Client: What surface does this nanobody cover on its target, a LexA family protein from Bradyrhizobium?

Target: MSQKSGARFTEKQGHYLAFIYTYSHMFGRPPAEADMRRHFGVSPPSVHQMIVTLERNGLIRRRADTPRSIEILVRPENLPILSWLGIKPSKSL

Starting nanobody: EVQLVESGGGLVQAGESLRLSCAASGSISGVLYVGWYRQPPGKQREGVAAIFPDDSLQYAESVKGRFAISKANAKNTVYLQMNSLRPEDTAVYYCKVGTTRGDYWGQGTQVTVSS

Predicted starting complex, target first:
Amino acid sequence: MSQKSGARFTEKQGHYLAFIYTYSHMFGRPPAEADMRRHFGVSPPSVHQMIVTLERNGLIRRRADTPRSIEILVRPENLPILSWLGIKPSKSL
Amino acid sequence: EVQLVESGGGLVQAGESLRLSCAASGSISGVLYVGWYRQPPGKQREGVAAIFPDDSLQYAESVKGRFAISKANAKNTVYLQMNSLRPEDTAVYYCKVGTTRGDYWGQGTQVTVSS
Repeated sequence: MSQKSGARFTEKQGHYLAFIYTYSHMFGRPPAEADMRRHFGVSPPSVHQMIVTLERNGLIRRRADTPRSIEILVRPENLPILSWLGIKPSKSL
Repeated sequence: EVQLVESGGGLVQAGESLRLSCAASGSISGVLYVGWYRQPPGKQREGVAAIFPDDSLQYAESVKGRFAISKANAKNTVYLQMNSLRPEDTAVYYCKVGTTRGDYWGQGTQVTVSS
């Protein structure tokens, strides 16, 4: 439990981390930058800069010479969660 | 304790549609994603479609444009609309809920597409 620190990662960074985690579990391998570009609908430089930032902040590890080598360094219990399924009654769709 | 129950499978001809349902019951917390997998005869289970924490969607390339995943929060139900079905879509389809504490799988529903 971090006392003084803010969130370990921003909301946007958290969505990238959750995507990487979920994609890896669904398809049995980490996403490529192209998969993230298509998913988030953003430019290749934006995806690349995000990946560099995540790595710099110790949130992921990757091997420079290996495509699809992203490893999440955040424990699953600290990832953003879906709030809609079975957790509480929803008034919206 | 969490139970996932798939329904909607069956035998159809190529080009027809089916809608699969996955009803979740019990207490679930820490849901990271929900999705559909399938296991074709004699092959390994493969991911088909998923809903991500930001409500965005991902599909296997082989089903893009033909399948649509959706959810009904009030019913704790996830759906897979399967259009323009092909014989290669024949498989047992499984619903999966990935959580911070582990994964839950349904028992599967058979989809058979004849040519």

Consultant: It covers a helical face rich in aromatic side chains, plus a largely hydrophobic stretch near the C-terminus. The structures and binding changes here are all computed, not measured. Numbering runs sequentially along each chain, without an antibody scheme. Every mutation is in the binder, and each mutant is compared with the parent, the best design so far.

Client: Would Y33F with D55L leave the binder binding any differently from the parent?

Consultant: No, essentially no differently, by prediction. Without its hydroxyl, the CDR1 ring still rests against target T22, H25 and M26, though it loses Y21. L55 in CDR2 only grazes target L82. The parent stays.

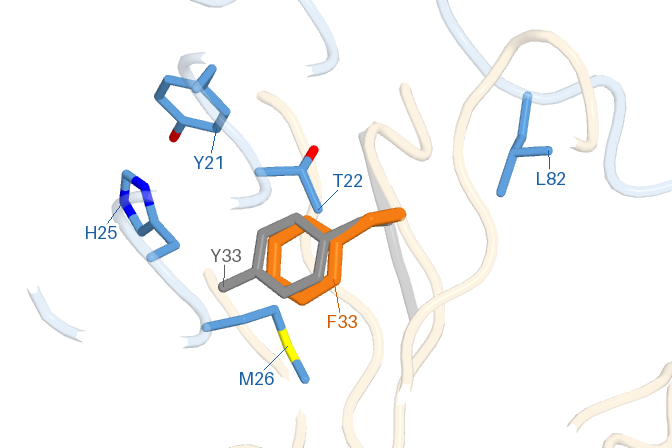
Y33F beside target Y21, T22, H25 and M26, with the old side chain gray, the new one orange and target residues blue. These views use one predicted model apiece and draw its polar contacts as dashes; the text goes by what most predictions agree on, which may be fewer bonds.

Client: S29D, L57F and Y59D: good idea or bad idea?

Consultant: Good idea; predicted affinity rises, and this becomes the parent. Binder A60 gains contact with target F27, but D29 and F57 make no steady contact and D59 only brushes F27, so no single mutation can be credited.

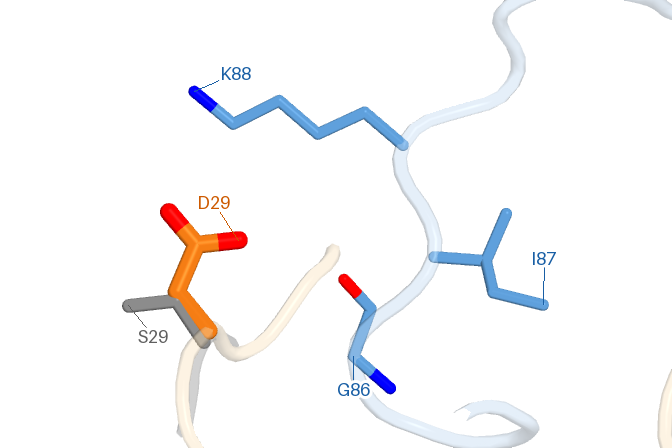
S29D near target G86, I87 and K88.

Client: Do D29Y, Y33S and S56H improve complementarity?

Consultant: No, modelled binding worsens. Y33 lies across target Y21, T22, H25 and M26, whereas little serine reaches only T22. H56 gives up the hydrogen bond to target H39, and Y29 hardly touches anything. Either loss could explain the drop.

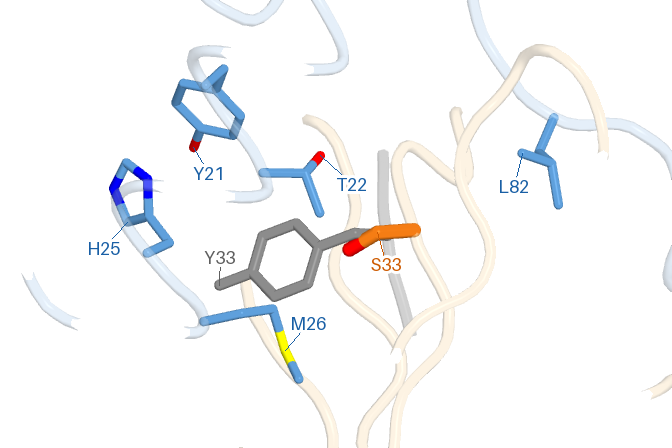
Y33S with target Y21, T22, H25 and M26.

Client: Would the D29S, G98S mutant bind weaker than the parent, or stronger?

Consultant: Stronger, the prediction says, so both carry forward. The restored S29 skims target I87, and position 98 in CDR3 has no steady contact before or after. The contacts don't explain the gain.

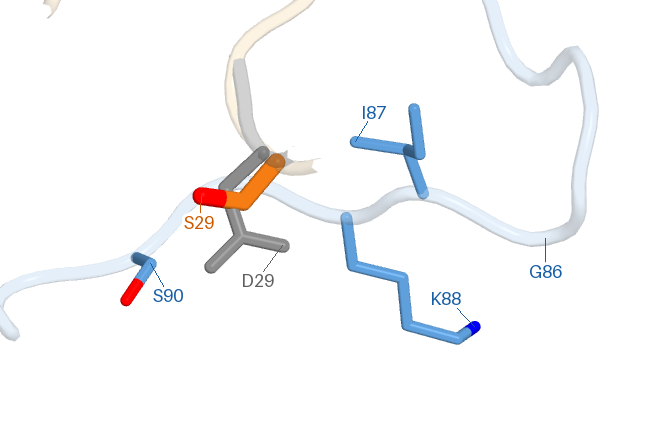
D29S near target G86, I87, K88 and S90.

Client: How would binding shift with L32I and T100Y?

Consultant: It is expected to weaken. In CDR1, I32 keeps target Y21 but loses P76, which Y100 in CDR3 picks up alongside E77. Binder Q58 also leaves target F27. Isoleucine's branch near the backbone may fit less well, but the mutations aren't separated.

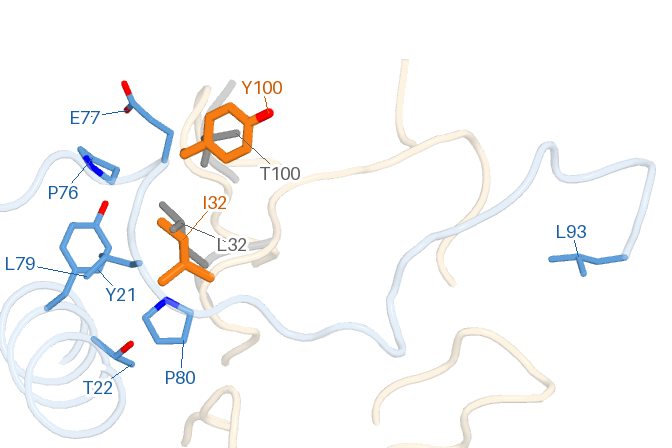
L32I and T100Y around target Y21, P76 and E77.

Client: Hypothetically, would L32M, A50Q and T100I make the binder worse or better?

Consultant: Far worse, as computed, with no reliable binding arrangement to inspect. In the parent, small A50 sits against target M26, so a longer, polar glutamine might crowd that spot. The other two mutations could contribute as well.

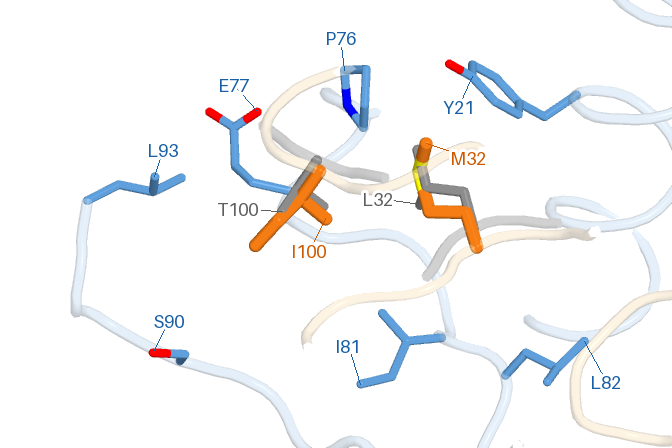
L32M and T100I laid onto the parent's pose, near target Y21, P76 and E77.

Client: Would G30F, G35W, D54L and Q58W change binding at all?

Consultant: Yes, predicted binding is far weaker, and the complex can't be modelled with confidence. The parent's glycines lie close to the target, G30 by I81 and G35 by M26, while D54 meets target H15 and Q58 meets F27. Adding three large rings may overfill the interface.

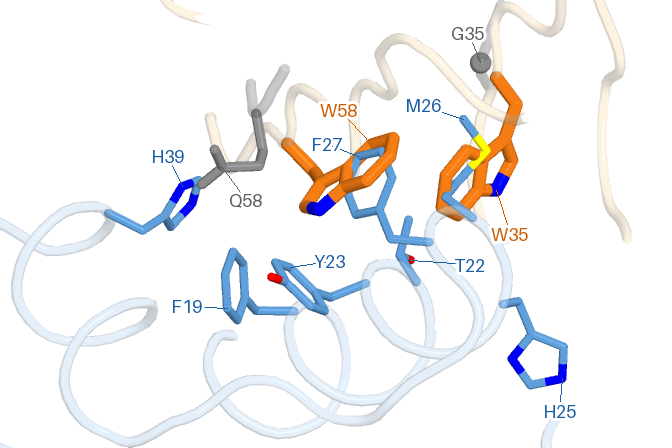
Q58W and G35W laid onto the parent's pose, near target F19, Y23, M26 and F27.

Client: Is Y33D with A50M a good idea or a bad one?

Consultant: A bad one; computed binding drops steeply. D33 hydrogen-bonds to target T22 but abandons Y21, H25 and M26. M50 keeps M26 and adds T22. Those gains probably can't repay trading a broad ring for a charge beside hydrophobic surface, though methionine's bulk may also hurt.

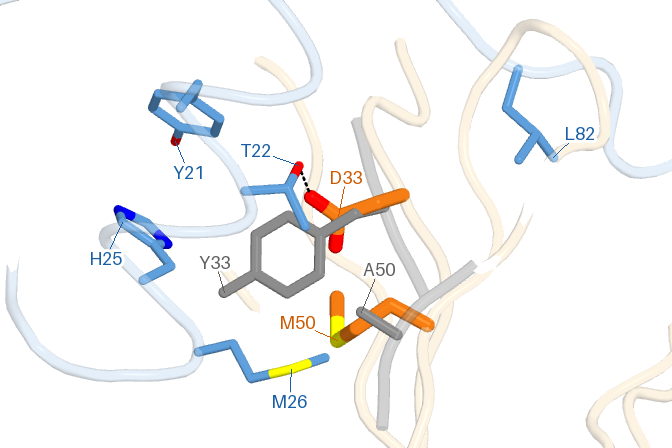
Y33D and A50M with target Y21, T22, H25 and M26.

Client: Do Y33F, D55L, F57L and R101K make for a better fit?

Consultant: Yes, predicted binding improves, making this the parent. F33 keeps the tyrosine's partners, L57 retains a backbone hydrogen bond to target H39, L55 brushes L82, and K101 has no steady contact. Binder D54 gains a hydrogen bond to target H15, while S56 loses its bond to H39. Y33F with D55L was neutral earlier, so the other mutations or the changed background may matter.

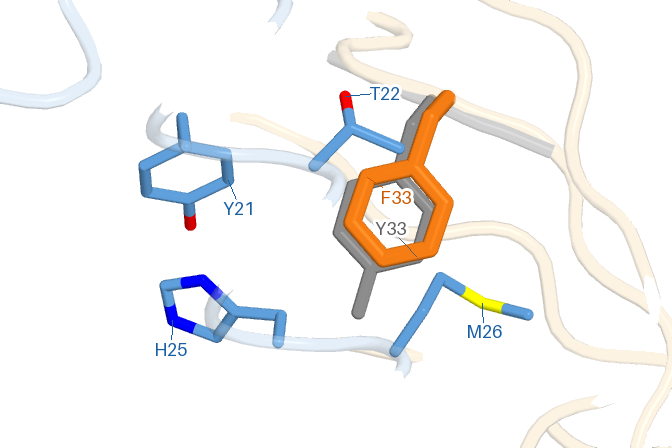
Y33F against target Y21, T22, H25 and M26.

Client: Would the Q58I mutant bind weaker or stronger?

Consultant: Stronger, most likely, on the prediction, and it is kept. Glutamine at this CDR2 position touches target F19, Y23 and F27; isoleucine holds those and adds T22 and M26. This lone mutation suggests that the aromatic patch prefers a branched hydrocarbon to an amide, which is costly to shield from water.

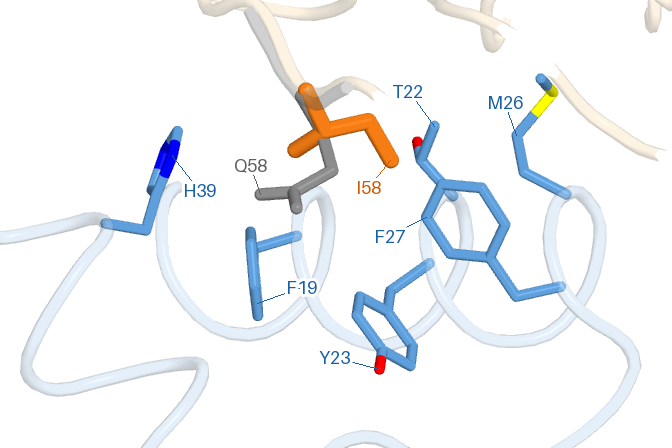
Q58I among target F19, T22, Y23, M26 and F27.

Client: How would binding shift if the binder took on G30A and D59F?

Consultant: It is predicted not to shift, so the parent stays. A30's methyl settles against target I81, but binder L32 loses L79 and binder K64 nears the similarly charged target R38. F59, like the aspartate, only skims F27.

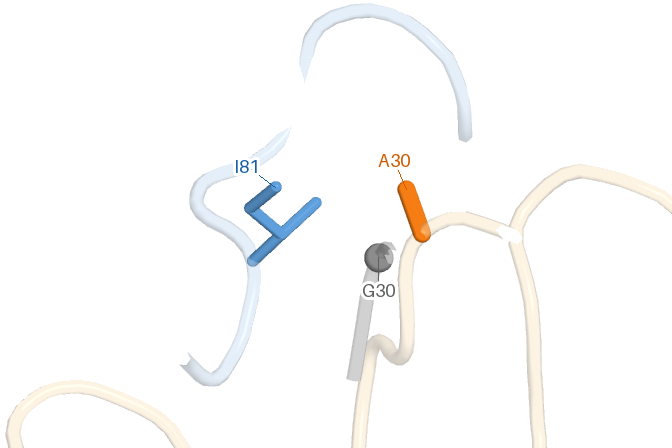
G30A beside target I81.

Client: Would G35S make binding worse or better?

Consultant: Worse, in the model. Serine, like glycine, scarcely meets target M26, yet binder F33 and I58 both lose their contact with it. Even a small side chain here seems to disturb the neighbors, despite new contacts with target W84.

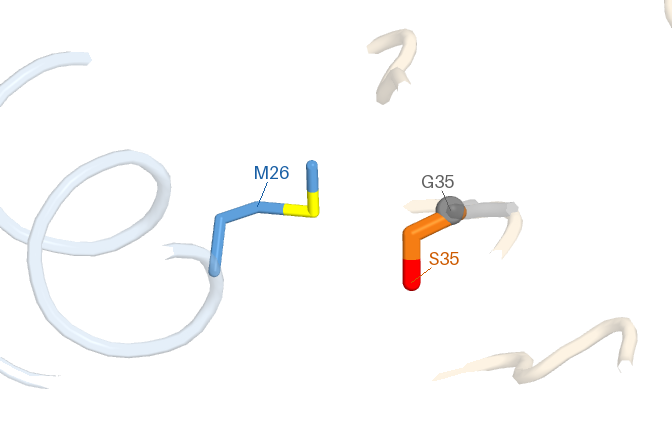
G35S beside target M26.

Client: Would V31N, L32M and F52L bind any differently from the parent?

Consultant: Yes, far more weakly, by prediction. V31 in CDR1 has a backbone hydrogen bond to target L82 and nestles against L82 and L85; polar N31 loses that hold. M32 keeps target Y21 and trades L79 for P76, I81 and L82, while L52 keeps the phenylalanine's partners. V31N is a plausible culprit, though not isolated.

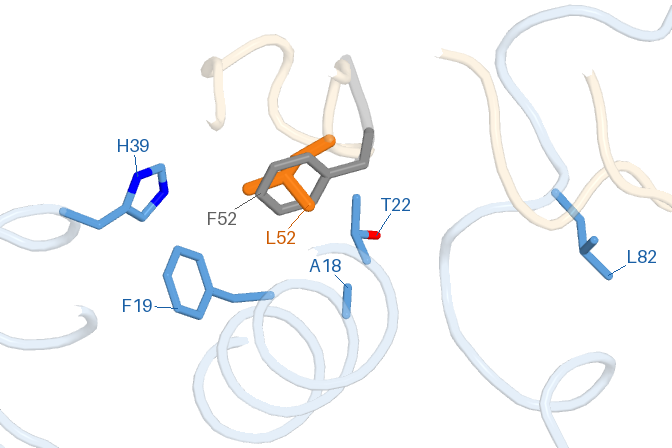
F52L with target A18, F19, T22 and H39.

Client: L32V, F33I, F52M and P53E: good or bad for binding?

Consultant: Bad; predicted affinity falls sharply and the binder shifts position. Each loses target contact: V32 drops L79, I33 drops M26, M52 drops T22 and H39, and E53 drops I81. Smaller side chains and a charge beside the hydrophobic loop probably loosen the fit together.

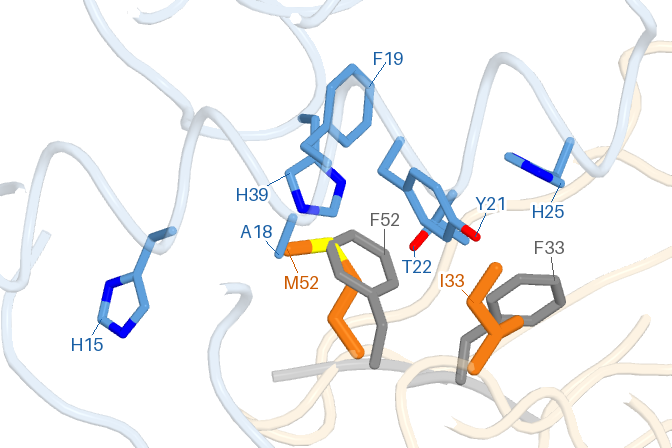
F52M and F33I with target A18, F19, Y21, T22 and H25.

Client: Do F52L and D59Y improve complementarity?

Consultant: No, computed binding is about unchanged, and neither is kept. L52 in CDR2 holds target F19 and T22 but releases A18 and H39; Y59 just grazes F27. Leucine seems tolerable, which suggests F52L alone doesn't account for the steep drop alongside V31N and L32M.

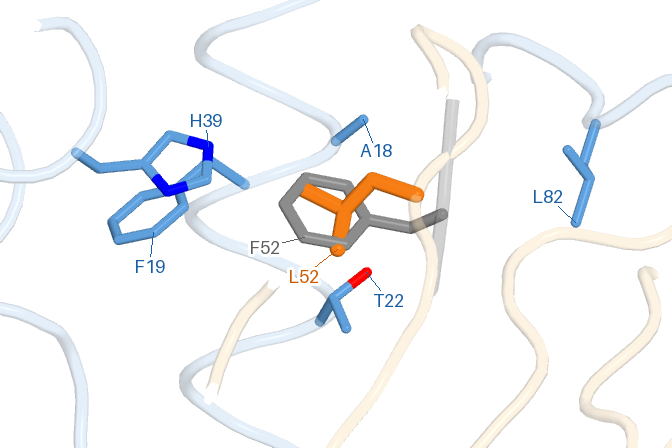
F52L near target A18, F19, T22 and H39.

Client: Would the G26I mutant bind weaker or stronger?

Consultant: Far weaker, the model predicts. G26 in CDR1 has no steady contact, and isoleucine merely brushes target L85. Yet binder V31 loses target L85, L32 loses L79, and T100 loses P76. Glycine may permit a loop shape that isoleucine resists.

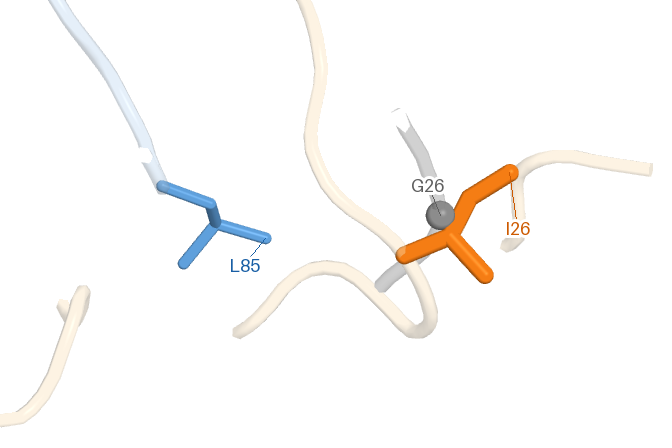
G26I near target L85.

Client: Which design comes out best overall?

Consultant: The one made by Q58I, which also carries Y33F, D55L, Y59D, G98S and R101K. It is predicted to bind far better than the start, with a confidently modelled interface.

Final nanobody: EVQLVESGGGLVQAGESLRLSCAASGSISGVLFVGWYRQPPGKQREGVAAIFPDLSLIDAESVKGRFAISKANAKNTVYLQMNSLRPEDTAVYYCKVSTTKGDYWGQGTQVTVSS

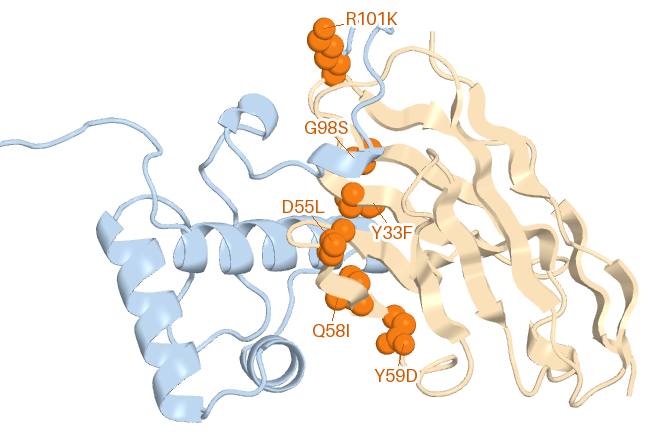
The final complex, with the target pale blue, the binder pale orange and side chains that differ from the start as orange spheres.

Client: So what does this target want from a binder?

Consultant: The predictions favor hydrophobic cover on both surfaces. For the helical face, that means an aromatic ring at binder 33 across target Y21, T22, H25 and M26, and isoleucine at 58 against F19, Y23 and F27, the clearest single gain. Binder 52 suits phenylalanine or perhaps leucine, and Y37 hydrogen-bonds to the backbone of target H25. Toward the C-terminus, they favor keeping binder V31 on target L82 and L85, L32 on L79, and P53 on P80 through L82, with binder L55, K71 and V78 around target W84.

They also favor glycine at binder 26 and 35, where single substitutions lower predicted binding. Small or charged residues at 33, larger ones at 50, asparagine at 31 and replacements for L32 look best avoided, though that evidence comes only from combined mutations.